Target, a VOC domain-containing protein from the Bacteroidota/Chlorobiota group: MTLASTVLLTDQIQRLADFYAALLQKAPTWYRDDYAAFDTPGSTLALFTVAGHDEYIRQGAAVGGENRSMKIEFEVSDIRTTYERLREHEEPYDWVRSPPADMPWDTRIVVLRYPDDHLVELYEPLGDQGQ

Starting design, a 90-residue minibinder: NKEVMKRAAAIVLQLVKFGFKLKSFKKEGDTITATLEYKGNKATIRVAENSVDPEPENKEMERMIMSAFQQGMDMLSRGDTSGLEFLKKQ

The site spans the target strand carrying Thr29 to Tyr31, nearby Tyr35, Phe48 and Tyr56, and a patch around Ala4 and Asp39 to Thr44. The binder meets it mainly with strand 4 and helix 2. All structures and outcomes here are computed, not measured.

## Trial 1

N50W+P54T changes binder Asn50, whose backbone pairs with target Trp30, and Pro54, which rests against target Tyr31 and Arg32. The predicted hold is far looser than the incumbent's, here the starting design. No reliable pose emerges, so contacts cannot explain the loss.

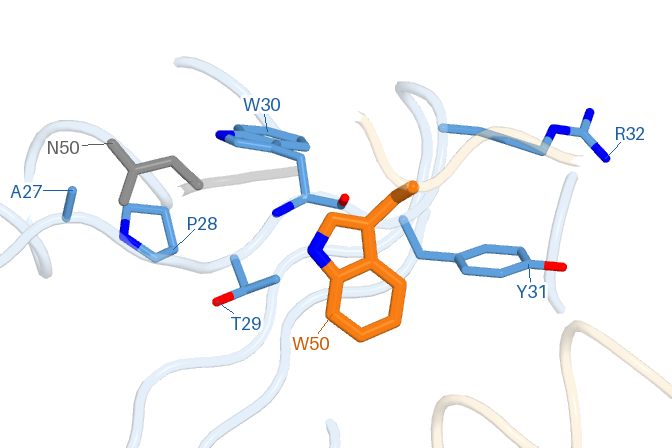
N50W overlaid on the incumbent's pose near target Ala27 to Arg32, with the old side chain gray, the new orange and target residues blue. These views use one predicted model apiece and draw its polar contacts as dashes; the discussion ignores those that don't recur across predictions.

## Trial 2

V52S+E62G alters Val52, which pairs with the target strand and covers Tyr31, and Glu62, salt-bridged to target Arg32. With both introduced, predicted affinity falls sharply. Ser52 keeps the backbone bonds but not the Tyr31 contact, and Gly62 loses the bridge; either could be costly.

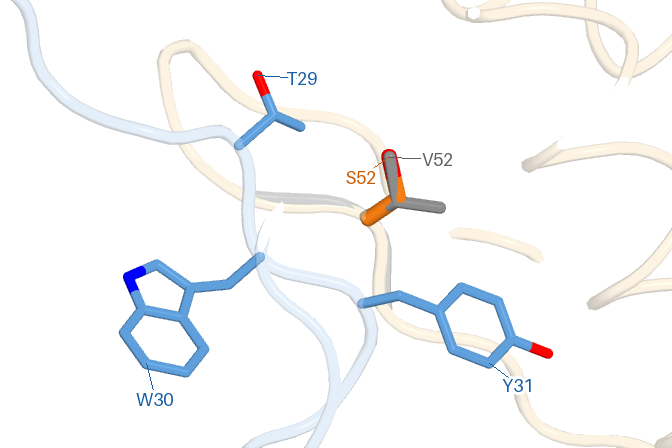
V52S beside target Thr29, Trp30 and Tyr31.

## Trial 3

S51A+K59A replaces Ser51, which grazes target Thr29 and Trp30, and Lys59, salt-bridged to target Glu55. The pair appears to have no effect on modelled binding and is not kept. Ala51 makes the same faint contacts and Ala59 none, suggesting this bridge is dispensable.

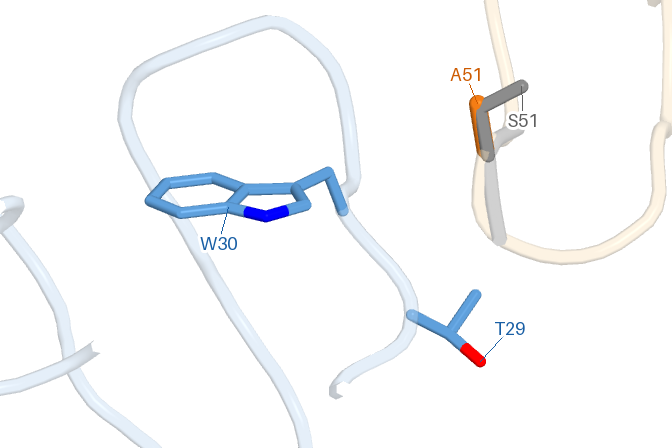
S51A with target Thr29 and Trp30.

## Trial 4

D74N+S77E edits Asp74, against target Ala4, and Ser77, which touches target Ser43 and bonds to Gly42 through the backbone. It would seem that predicted affinity stays where it was, so the incumbent stands. Asn74 gains a hydrogen bond to target Thr44, while Glu77 spreads toward Asp39 but loses the Gly42 bond. These changes may cancel.

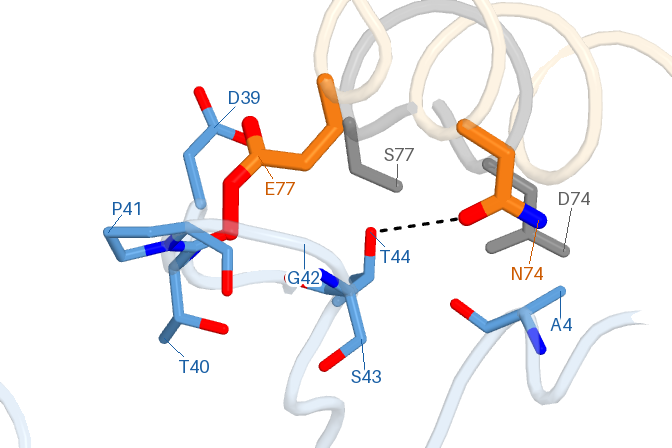
D74N+S77E with target Ala4 and Asp39 to Thr44.

## Trial 5

E62L+S77P changes the binder's partners for target Arg32 and Gly42. It leaves the predicted hold looser. Both new residues still touch the target, but leucine cannot form a salt bridge and proline has no backbone NH to donate, so lost polar bonds are a plausible cause.

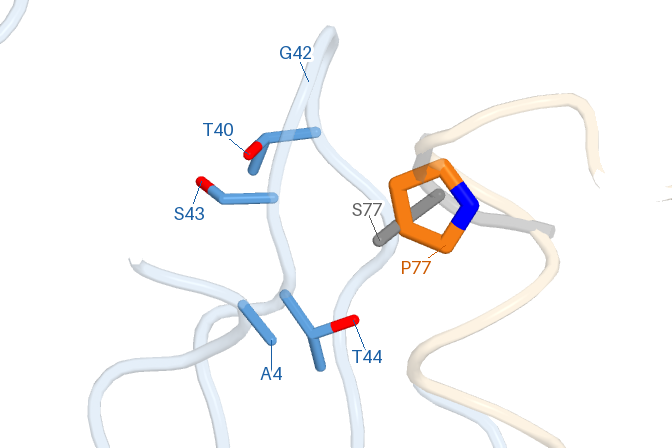
S77P near target Gly42, Ser43 and Thr44.

## Trial 6

E62Y+I65F puts rings in place of Glu62, the partner of target Arg32, and Ile65, which lies against target Tyr31. Computed affinity drops steeply. Tyr62 hydrogen-bonds to Tyr31 and Arg32, but Phe65 only brushes Tyr31, and binder Met66 leaves target Tyr56. The added bulk may disturb the helix's fit, and the salt bridge is gone.

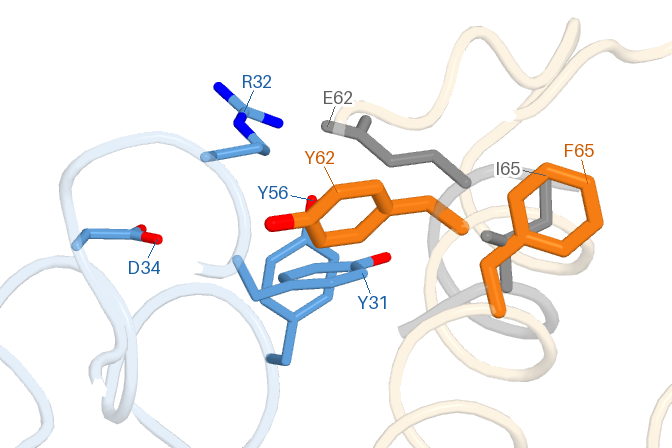
E62Y+I65F among target Tyr31, Arg32, Asp34 and Tyr56.

## Trial 7

I65V+Q70E modifies Ile65 and Gln70, which touch target Tyr31 and Tyr35 respectively. Modelled binding appears unaffected, and neither edit is kept. Both contacts survive, probably because the new side chains resemble the old in shape.

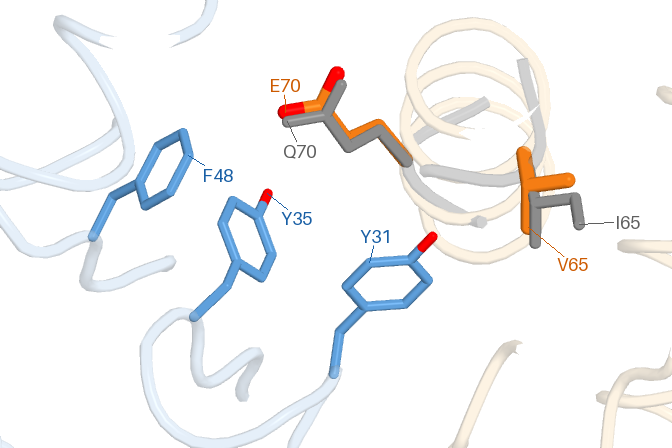
I65V+Q70E with target Tyr31, Tyr35 and Phe48.

## Trial 8

V52D+P54V changes both strand 4 residues that lie against target Tyr31. Predicted affinity comes out far lower, and the binder cannot be placed with confidence. Burying a charge beside that ring could be unfavorable, though the edits cannot be separated.

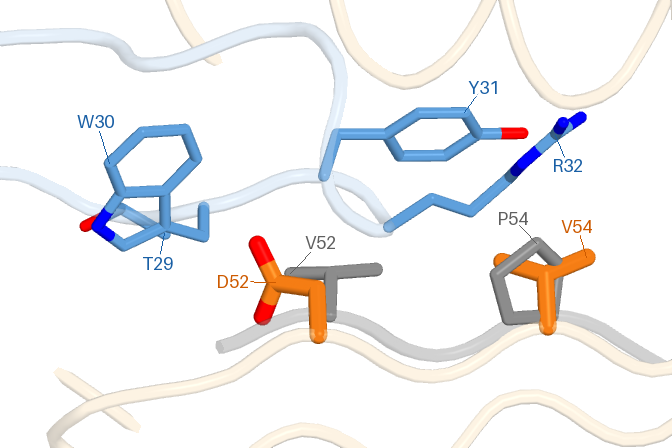
V52D+P54V overlaid on the incumbent's pose beside target Thr29 to Arg32.

## Trial 9

N50W+F69Y replaces Asn50, paired with target Trp30, and Phe69, nestled among target Thr29, Tyr31, Tyr35 and Ala37. The predicted hold is much looser, with no dependable pose. Tryptophan at 50 is shared with trial 1, so the tyrosine's hydroxyl need not be the cause.

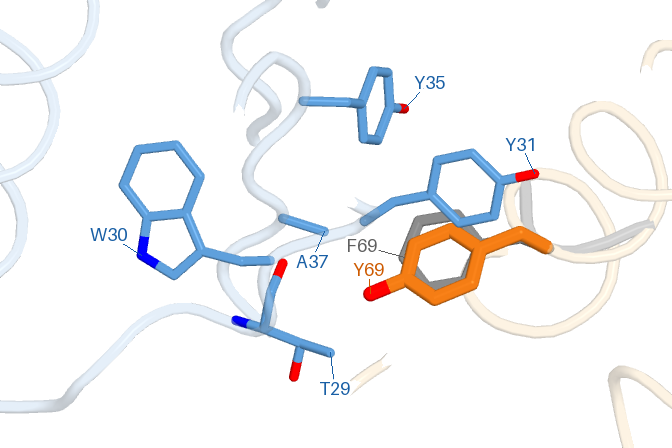
F69Y overlaid on the incumbent's pose among target Thr29, Tyr31, Tyr35 and Ala37.

## Trial 10

R7N+N50M swaps Arg7, hydrogen-bonded to target Thr29, and Asn50, paired with Trp30. With these introduced, predicted affinity falls a long way. The pose is too uncertain to interpret, though a large hydrophobic residue at 50 is again involved.

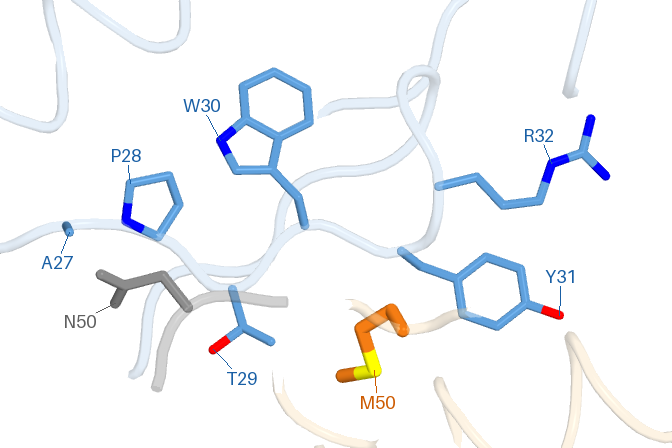
N50M overlaid on the incumbent's pose near target Ala27 to Arg32.

## Trial 11

D74N+L76I edits Asp74, against target Ala4, and Leu76, which has no consistent target contact. The pair appears to improve modelled binding and becomes the incumbent. Asn74 bonds to target Thr44, Ile76 grazes Asp39, and binder Ser77 gains a bond to the Ser43 backbone. Unlike trial 4, this adds the Thr44 bond while keeping Ser77, which may explain the difference.

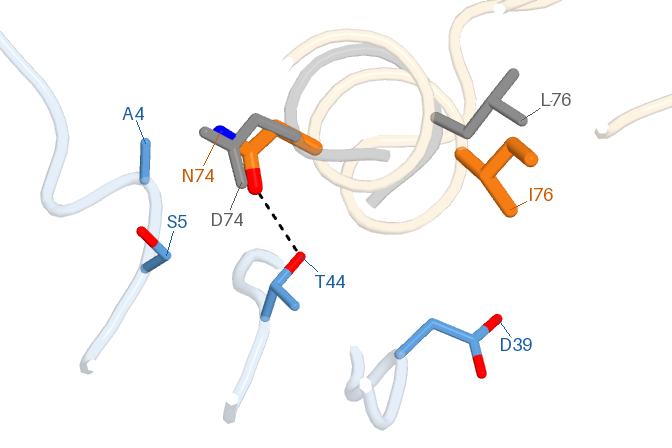
D74N+L76I with target Ala4, Ser5, Asp39 and Thr44.

## Trial 12

R7L+M66F replaces Arg7, bonded to target Thr29, and Met66, seated among target Tyr31, Tyr35, Phe48 and Tyr56. It would seem that predicted affinity is higher, and both edits join the incumbent. Leu7 gives up the bond, Phe66 keeps the methionine's contacts, and binder Met73 and Ile76 settle against target Asp39. A phenyl ring plausibly fills the aromatic pocket better, but neither edit is tested alone.

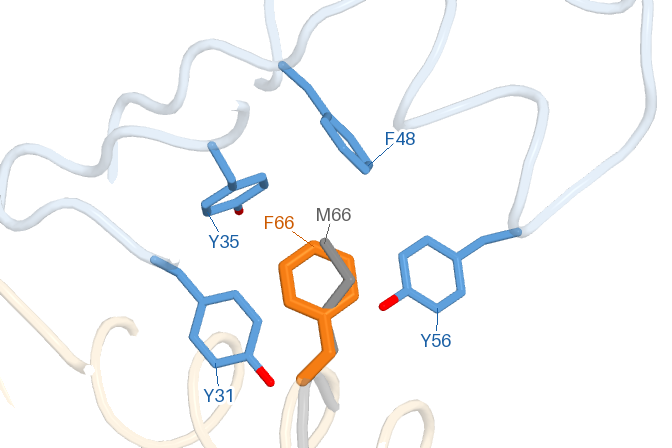
M66F among target Tyr31, Tyr35, Phe48 and Tyr56.

## Trial 13

S51G+F69L shrinks Ser51, lightly touching the target strand, and Phe69, which reaches target Thr29, Tyr31, Tyr35 and Ala37. It leaves the predicted hold far looser. Leu69 reaches only the tyrosines, and the backbone bonds from binder Asn50 to Trp30 and Phe66 to Tyr31 disappear. An underfilled pocket or a more flexible strand could be responsible.

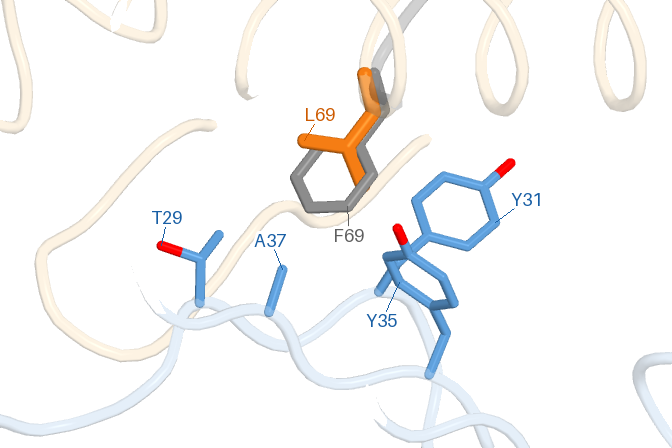
S51G's companion edit, F69L, among target Thr29, Tyr31, Tyr35 and Ala37.

## Trial 14

N50H+M64I changes Asn50, paired with target Trp30, and Met64, which has no lasting target contact. Predicted affinity holds steady, and the incumbent stays. His50 preserves the pairing and adds contact with target Ala27, while Ile64 remains off the interface. Position 50 evidently has room for a modest polar ring.

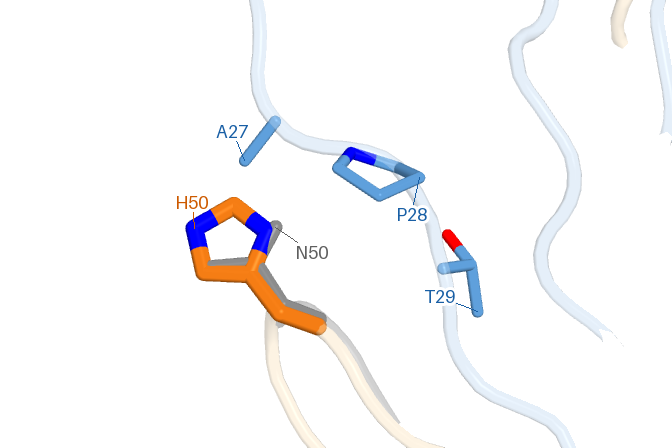
N50H beside target Ala27, Pro28 and Thr29.

## Trial 15

N50H+R63L repeats the Asn50 edit and replaces Arg63, which leans on target Tyr56. Modelled binding appears unchanged, and the pair is not adopted. His50 behaves as before and Leu63 still meets Tyr56, so that contact probably needs carbon surface more than charge.

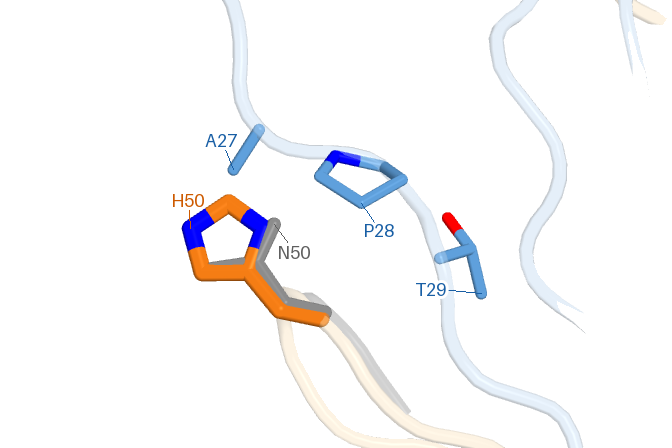
N50H with target Ala27 to Thr29.

## Trial 16

P54N+F66R alters Pro54, against target Tyr31, and Phe66 in the aromatic pocket. Predicted affinity ends up lower. Asn54 hydrogen-bonds to target Tyr31 and Arg32. Arg66 bridges to target Asp34, but loses the Tyr35 contact and the Tyr31 bond and sits near the like-charged Arg32. The new polar bonds apparently do not cover these costs.

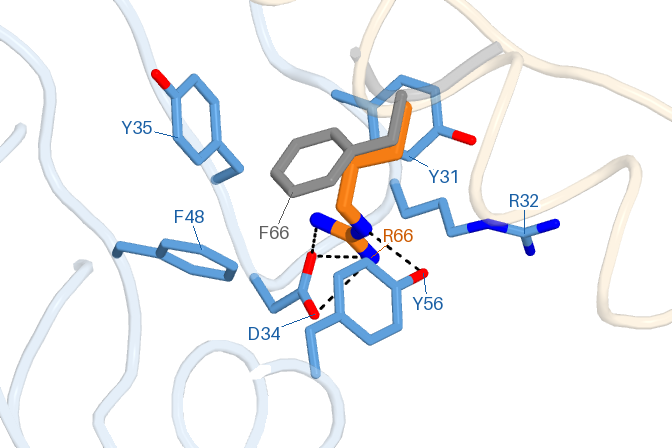
F66R among target Tyr31, Arg32, Asp34, Phe48 and Tyr56.

## Trial 17

L7F+F66H replaces Leu7, which skims target Thr29, and the pocket residue Phe66. The predicted hold becomes much looser. Phe7 also skims Thr29, and His66 keeps the pocket contacts and adds a bond to target Tyr56, while the Lys59 bridge and Ile76 contact lapse. Contacts alone hardly explain so large a loss; burying a polar ring may be costly.

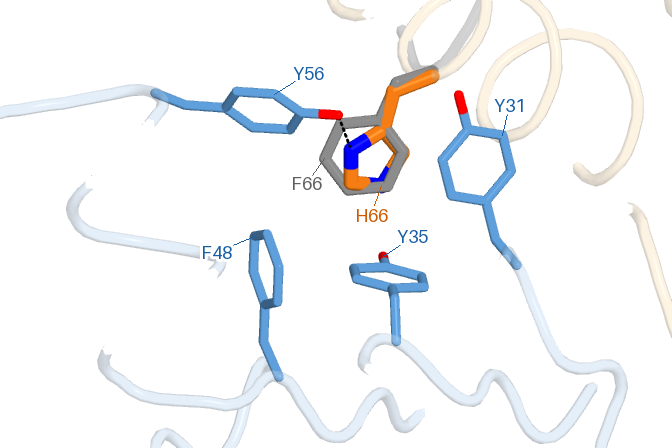
F66H among target Tyr31, Tyr35, Phe48 and Tyr56.

## The final design

The best design comes from trial 12 and carries R7L+M66F+D74N+L76I. It is predicted to bind far better than the start, with a confidently modelled interface.

Final sequence: NKEVMKLAAAIVLQLVKFGFKLKSFKKEGDTITATLEYKGNKATIRVAENSVDPEPENKEMERMIFSAFQQGMNMISRGDTSGLEFLKKQ

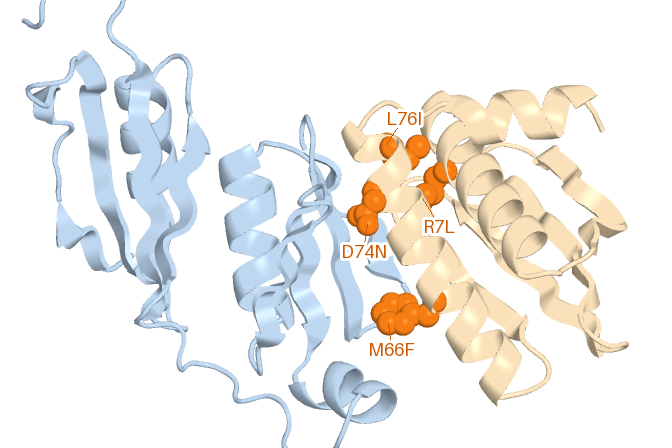
The final complex, with the target pale blue, the binder pale orange and the changed side chains as orange spheres.

## What the target wants

Because every trial pairs two edits, preferences at single positions are inferences. The predictions favor hydrophobic cover for target Tyr31 and its aromatic neighbors: phenylalanine at binder positions 66 and 69, Val52, Pro54, and isoleucine or valine at 65. They also favor backbone pairing of binder residues 50 and 52 with target Trp30, with asparagine or histidine at 50.

Around this core, the favored design keeps Glu62 opposite target Arg32, Asn74 bonded to Thr44, Ile76 against Asp39, and Ser77 bonded to Gly42 and Ser43. The Lys59 bridge and the charges at 7 and 63 look optional.

The predictions argue against tryptophan or methionine at 50, polar residues at 52 or 66, a ring at 65, a smaller side chain at 69, proline at 77 and loss of the acid at 62. Extra hydrogen bonds do not appear to compensate for a poorer fit around the target's aromatic residues.